# Designing a nanobody against the copper chaperone CopZ

The target is the copper chaperone CopZ from Chryseolinea, possibly a single domain of it.

Target sequence: MRNTAYGISNNLENHPMKGTYMNEISPDIHVFKTNIGFAHDVKKISPILGEESRIKKWSVDVEDVDNVLRVEAHRIEPTEIISLITQCGYSCEELTD

Starting nanobody, numbered sequentially along the chain: QVQLVESGGGVVQPGRSLRLSCAASGSTSGILEMGWYRQAPGKQRELVASINARDGSTNYADSVKGRFTISRDNSKNTMYLQMNSLKPEDTAVYYCYALARLRDAGGRPFITIYWGQGTQVTVSS

All structures and binding effects here are computed, and none comes from an experiment.

## 1. Y97P

The binder's Tyr97, in CDR3, hydrogen-bonds to the target's Lys43. With proline there, predicted binding is sharply reduced and no reliable pose emerges. Proline lacks both the hydroxyl and a backbone NH, so it may distort the base of the loop. The starting design remains the current lead.

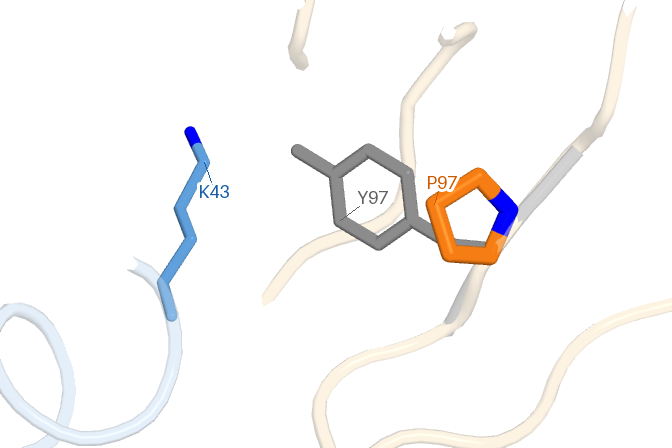
Y97P overlaid on the earlier pose near target Lys43, with the old side chain gray, the new one orange and target residues blue. Dashes in these pictures mark polar contacts in a single prediction; a bond that most other predictions lack is treated as absent in the text.

## 2. Y97F and L99V

Tyr97 is replaced again, along with CDR3's Leu99, which rests against the target's Ala39, Val42 and Lys43. The calculation strongly disfavors this mutant and cannot place it confidently. Phenylalanine lacks the hydrogen-bonding hydroxyl and valine has less reach than leucine, so either could be responsible.

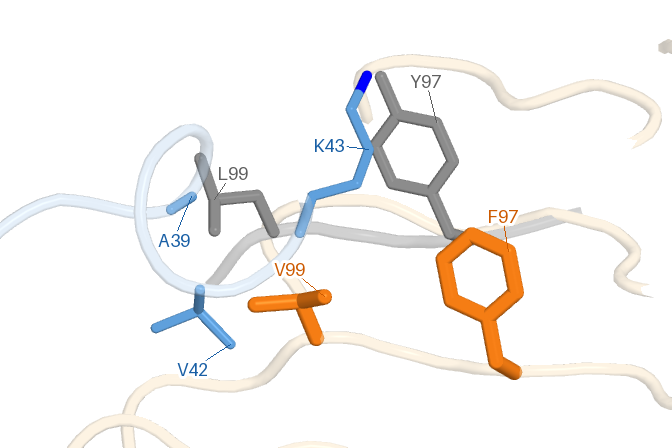
Y97F and L99V beside target Ala39, Val42 and Lys43.

## 3. F110S and Y114F

In CDR3, Phe110 lies against the target's Ser59, while Tyr114 has no lasting contact. Predicted affinity falls. Ser110 hydrogen-bonds to target Ser59, but the binder's Arg45 stops packing against target Glu51. The new bond may be poor compensation for losing a broad ring, though Y114F could also contribute.

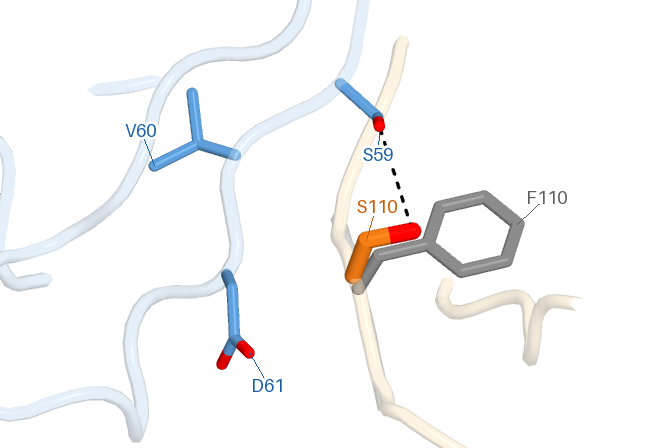
F110S with target Ser59, Val60 and Asp61.

## 4. P109D and T112F

The binder's Pro109 touches the target's Glu63. Its CDR3 neighbor Thr112 hydrogen-bonds to the backbone of target Trp58 and contacts Ser59. Predicted binding is greatly reduced, leaving the pose uncertain. Aspartate may be repelled by the glutamate, and phenylalanine cannot make threonine's side-chain hydrogen bond.

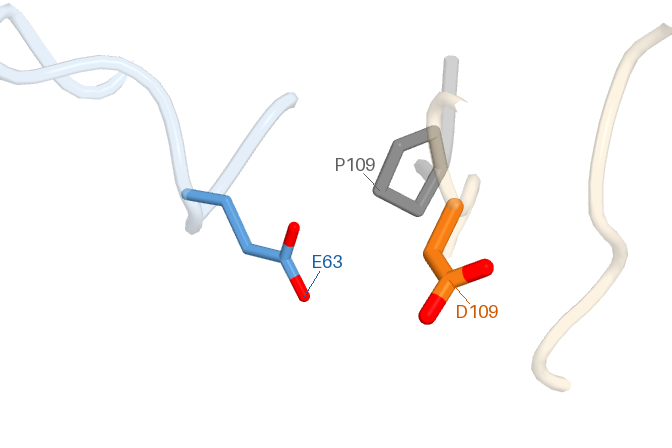
P109D superimposed on the earlier pose near target Glu63.

## 5. L99G

This replacement removes the binder side chain that covers the target's Ala39, Val42 and Lys43. Predicted affinity falls steeply, with no dependable pose. Glycine probably leaves this patch of helix uncovered and may also loosen CDR3.

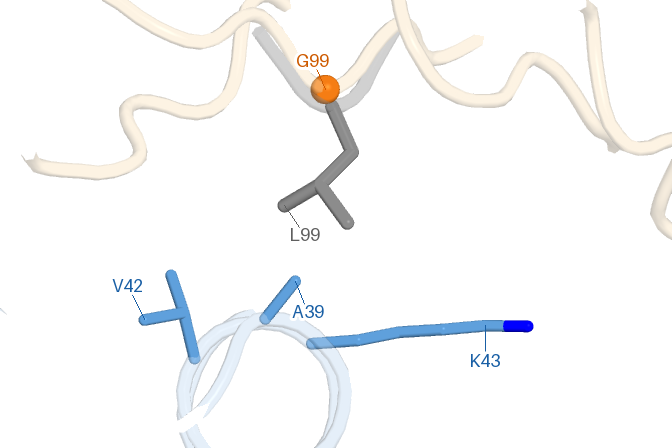
L99G laid over the earlier pose at target Ala39, Val42 and Lys43.

## 6. S50N

The binder's Ser50, in CDR2, only grazes the target's Lys43. The mutant is disfavored by the calculation, and its placement is uncertain. Asparagine may be too large here, but so faint a contact explains little.

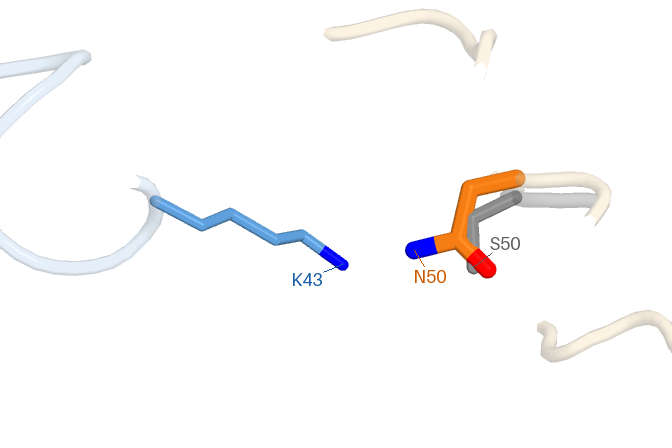
S50N near target Lys43.

## 7. L32I

Leu32, in the binder's CDR1, brushes the target's Ala39. With isoleucine, predicted binding is reduced. The light touch persists, but the pose shifts and the binder's Leu99 loses contact with target Lys43. Branching closer to the backbone may disturb how the loops sit together.

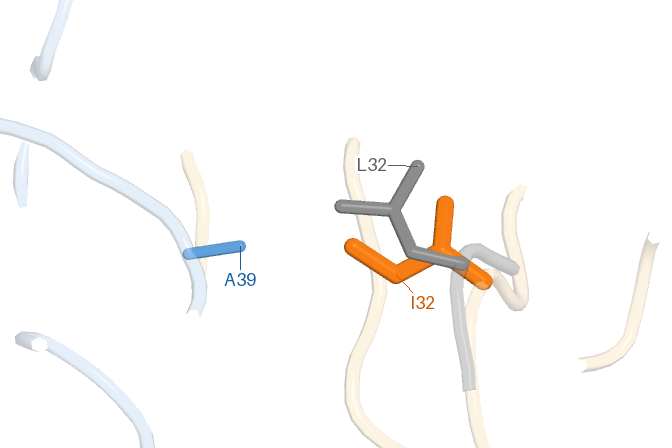
L32I near target Ala39.

## 8. S50D and I111S

The binder's Ser50, at the fringe of target Lys43, changes along with Ile111. This CDR3 residue nestles against the target's Ala39, Val42 and Val62 and makes a backbone-to-backbone hydrogen bond with Val60. Predicted affinity drops sharply, and no trustworthy pose is found. Serine probably suits that nonpolar patch poorly, although the aspartate may share the blame.

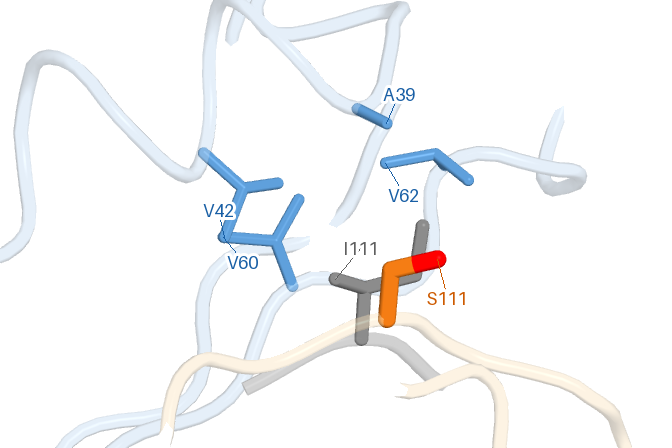
I111S with target Ala39, Val42, Val60 and Val62.

## 9. L32I and I111T

Both binder residues touch the target's Ala39, Leu32 lightly and Ile111 as part of its nonpolar seat. The calculation disfavors the pair. Thr111 keeps the backbone bond to target Val60 but packs only against Val42, and Ile32 still skims Ala39. The binder's Tyr97 gains packing against target Lys43, while Leu99 loses it and Pro109 leaves target Glu63. Threonine appears to cover less of the patch, but L32I alone could account for the decline.

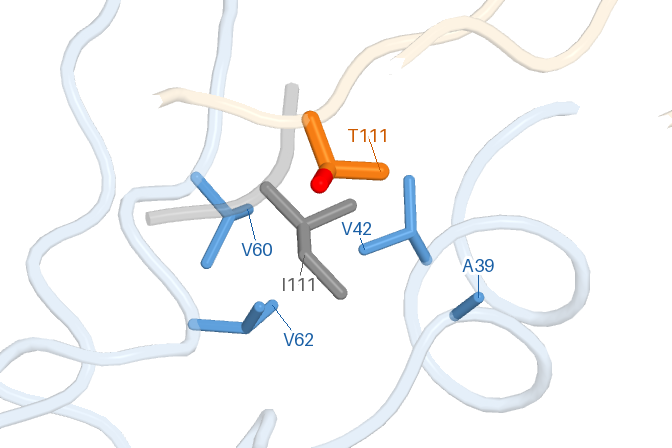
I111T beside target Ala39, Val42, Val60 and Val62.

## 10. L32F

An aromatic ring replaces the binder's Leu32, which just reaches target Ala39. Predicted binding is much reduced, and the complex cannot be modelled with confidence. Given the isoleucine result too, this position may depend on leucine's particular shape.

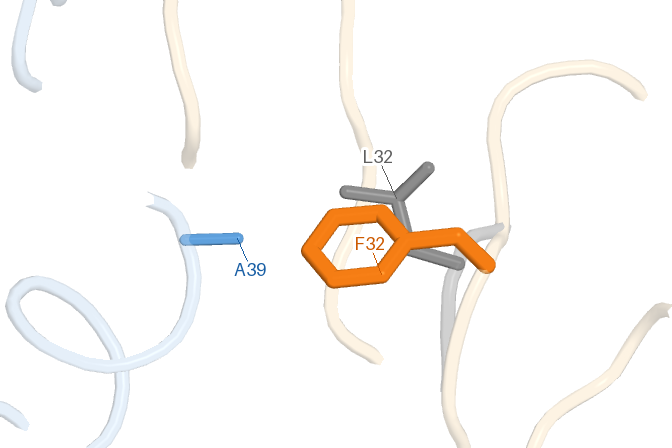
L32F overlaid on the earlier pose near target Ala39.

## 11. L99F and I111L

The binder's Leu99 and Ile111 share the target's Ala39 and Val42, with the first also touching Lys43 and the second Val62 and the Val60 backbone. Predicted affinity rises, and this mutant becomes the current lead.

Both new residues keep those contacts in a shifted pose. The binder's framework Arg45 now packs against target Gly50 and hydrogen-bonds to its backbone. Target Lys43 loses its packing with binder Glu33 and its hydrogen bond with binder Tyr97, so that bond appears dispensable. The reshaped nonpolar pair probably fits better, though neither replacement can be credited alone.

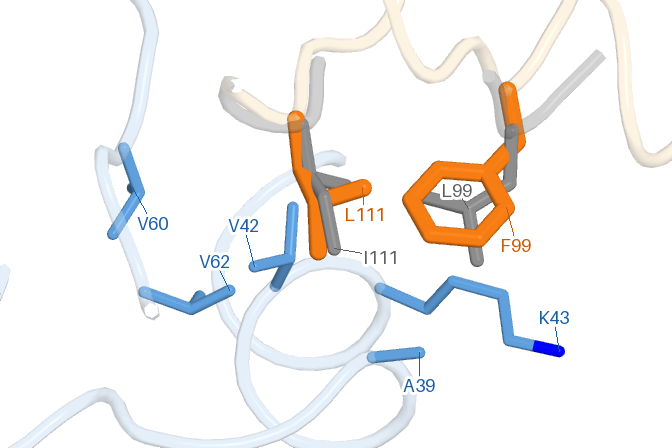
L99F and I111L with target Ala39, Val42, Lys43, Val60 and Val62.

## 12. F99L and A105P

The binder's Phe99, lying on target Ala39, Val42 and Lys43, reverts to leucine, while CDR3's Ala105, with no stable contact, becomes proline. Predicted binding is reduced relative to the current lead. Leu99 now only skims Ala39 and Val42, although binder Glu33 packs against Lys43 again. This suggests the ring fills the space better, but Pro105, still out of contact, could be altering the loop.

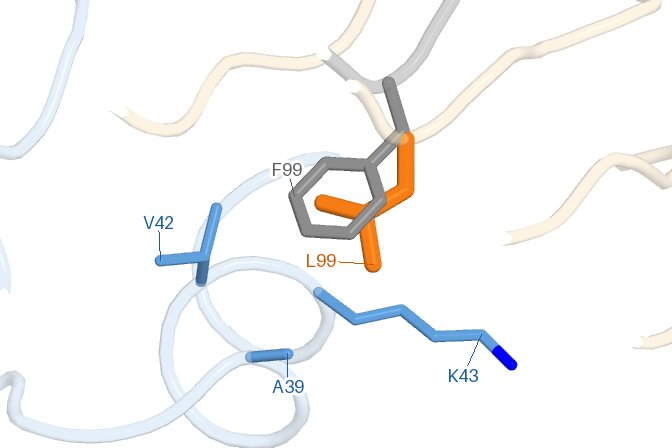
F99L near target Ala39, Val42 and Lys43.

## 13. R54G and P109N

The binder's Arg54, in CDR2, has no persistent target contact, and Pro109 rests on target Glu63. The calculation favors the mutant, making it the current lead. Asn109 hydrogen-bonds to Glu63, and binder Phe110 moves from target Ser59 onto Val60 and Asp61. A neutral hydrogen-bond donor plausibly suits this acidic loop. Gly54 makes no steady contact, but an indirect contribution remains possible.

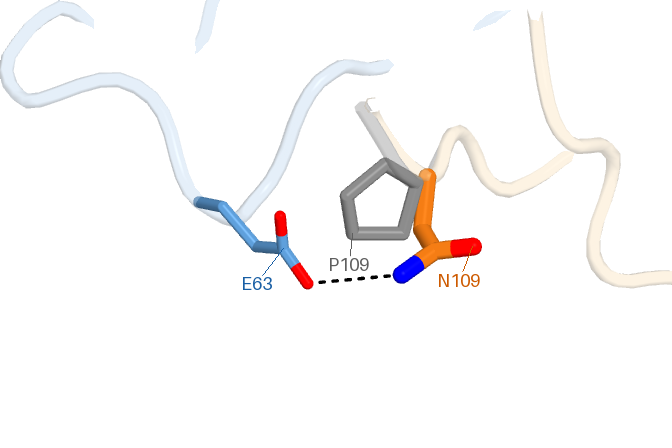
P109N beside target Glu63.

## 14. R108K and T112S

In CDR3, Arg108 forms a salt bridge with the target's Asp61, and Thr112 contacts target Ser59 and hydrogen-bonds to the Trp58 backbone. Predicted affinity falls substantially. Yet Ser112 keeps both interactions, and Lys108 pairs with target Asp61 and Asp64. These contacts do not explain the loss, though threonine's branched shape may help hold the backbone extended.

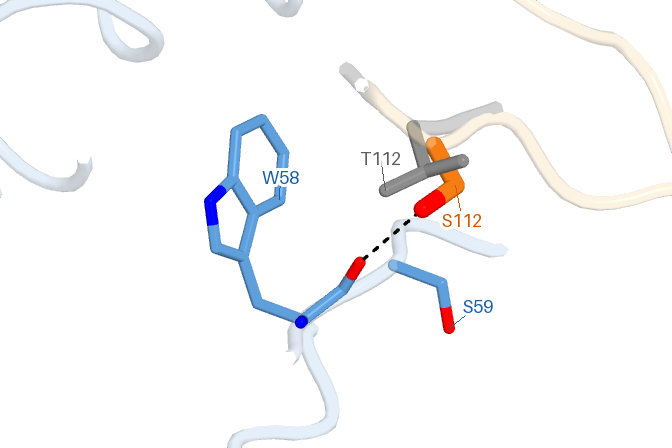
T112S with target Trp58 and Ser59.

## 15. R108K and L111M

The binder's Arg108, paired with target Asp61, now changes together with Leu111, which sits on target Ala39, Val42 and Val62. This mutant is disfavored by the calculation. Met111 retains that packing and the backbone bond to Val60, while Lys108 trades Asp61 for Asp64. Lysine may be an imperfect substitute for arginine's broad charged group, or methionine may be too flexible.

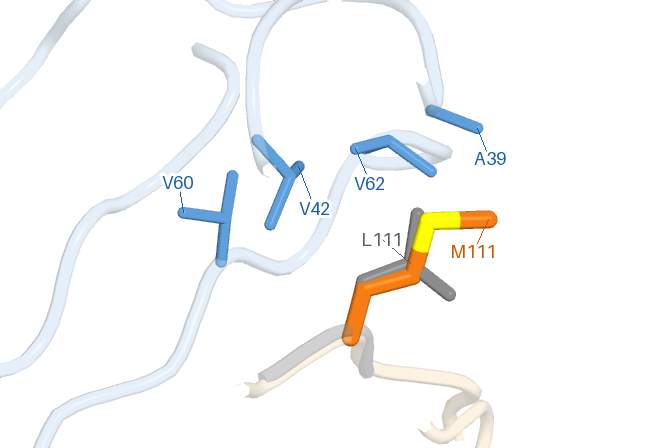
L111M among target Ala39, Val42, Val60 and Val62.

## 16. I113T

The binder's Ile113, in CDR3, packs against the target's Ser46 and Trp58. Predicted binding is greatly improved, and the mutant takes over as the current lead. Thr113 keeps both contacts and adds a hydrogen bond to Ser46. Threonine seems to match this mixed surface, preserving a branched shape for packing while giving the serine a polar partner.

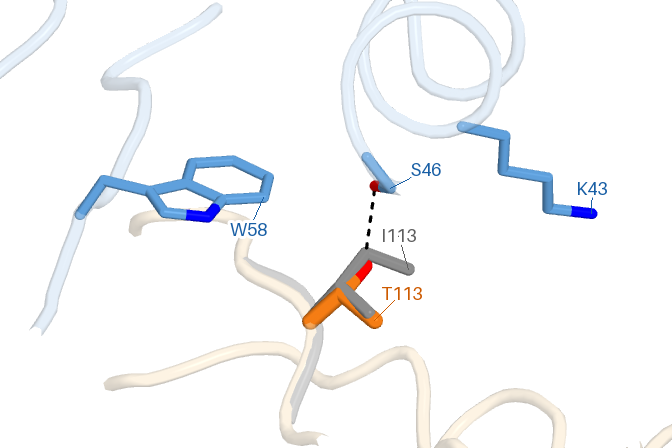
I113T with target Lys43, Ser46 and Trp58.

## 17. F99W

A larger ring replaces the binder's Phe99 over target Ala39, Val42 and Lys43. The calculation strongly disfavors it. Trp99 touches Ala39 and Lys43 but loses Val42, suggesting that it is too bulky to settle into the patch.

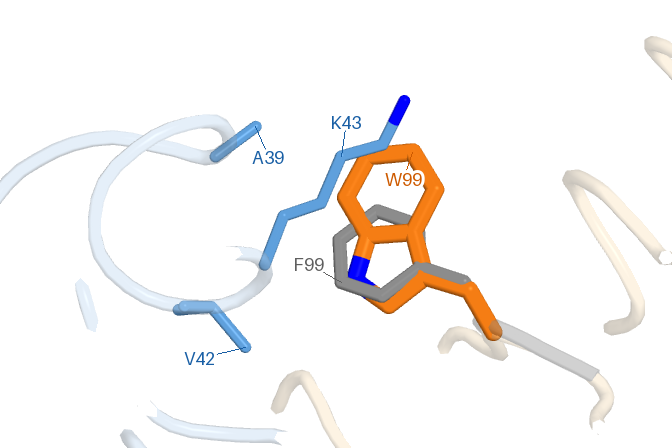
F99W beside target Ala39, Val42 and Lys43.

## 18. F99S

Here the binder's Phe99, covering the same three target residues, gives way to a small polar side chain. Predicted affinity falls. Ser99 holds no steady contact, which fits the earlier indication from glycine that this position needs enough nonpolar bulk to reach the helix.

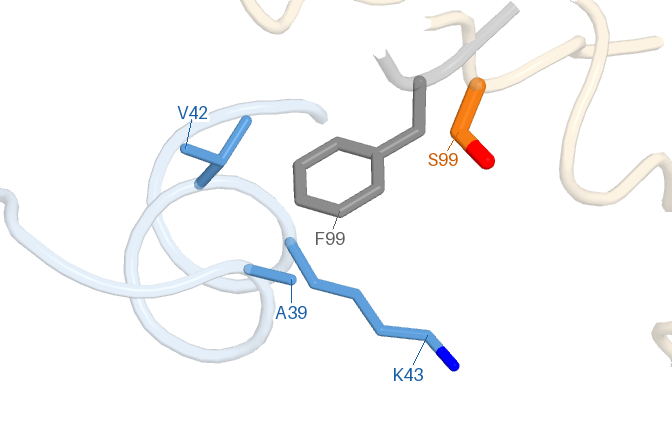
F99S near target Ala39, Val42 and Lys43.

## 19. R108K and T113R

In the current lead, Arg108 forms salt bridges with target Asp61 and Asp64, while Thr113 hydrogen-bonds to target Ser46 and packs against it and Trp58. Predicted binding is severely reduced, with no reliable pose. A long, charged arginine probably fits poorly where threonine sat, though R108K may add to the loss.

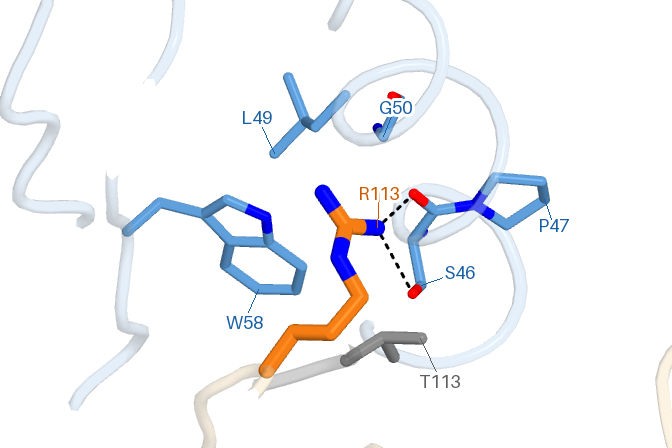
T113R with target Ser46, Pro47, Leu49, Gly50 and Trp58.

## The final design

The best design overall is mutant 16, which carries R54G, L99F, P109N, I111L and I113T. Its predicted binding is much improved over the start, and its interface is modelled with confidence.

Final sequence: QVQLVESGGGVVQPGRSLRLSCAASGSTSGILEMGWYRQAPGKQRELVASINAGDGSTNYADSVKGRFTISRDNSKNTMYLQMNSLKPEDTAVYYCYAFARLRDAGGRNFLTTYWGQGTQVTVSS

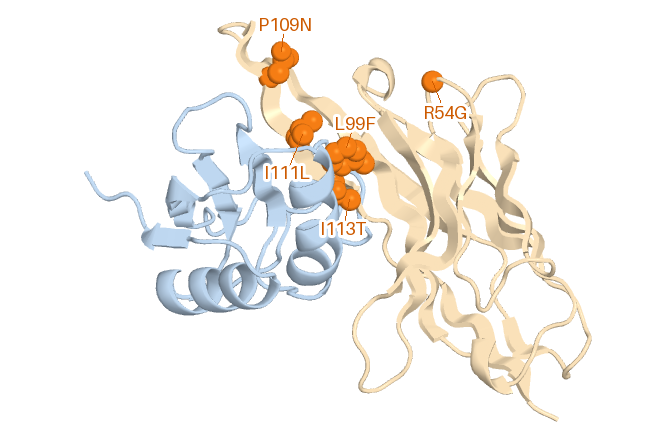
The final complex, with the target pale blue, the binder pale orange and side chains that differ from the start as orange spheres.

## What CopZ wants from a binder

The predictions favor nonpolar side chains of well-matched size over the target's Ala39, Val42 and Val62, supplied best here by binder Phe99 and Leu111 together. Along the target's strand, they favor keeping the backbone bond from binder Leu111 to Val60, the bond from Thr112 to the Trp58 backbone, and Phe110 against Val60 and Asp61. The clearest single gain comes from a small, branched hydrogen-bonding residue, binder Thr113, facing target Ser46.

Complementary charges border this core: binder Glu33 pairs with target Lys43, and binder Arg108 with target Asp61 and Asp64. Binder Asn109 is compatible with the acidic loop, though its bond to Glu63 is not among the final contacts. Framework residues Tyr37, Gln39, Arg45 and Trp115 complete the interface against the target's Ser46, Pro47, Gly50 and Glu51.

The calculations argue against glycine, serine or tryptophan at binder position 99, proline at 97, and the replacements tried at the lightly touching Leu32 and Ser50. They also disfavor lysine at 108, aspartate at 109, small polar residues at 110 or 111, replacing Thr112, and arginine at 113, although each of these was tested only alongside another replacement.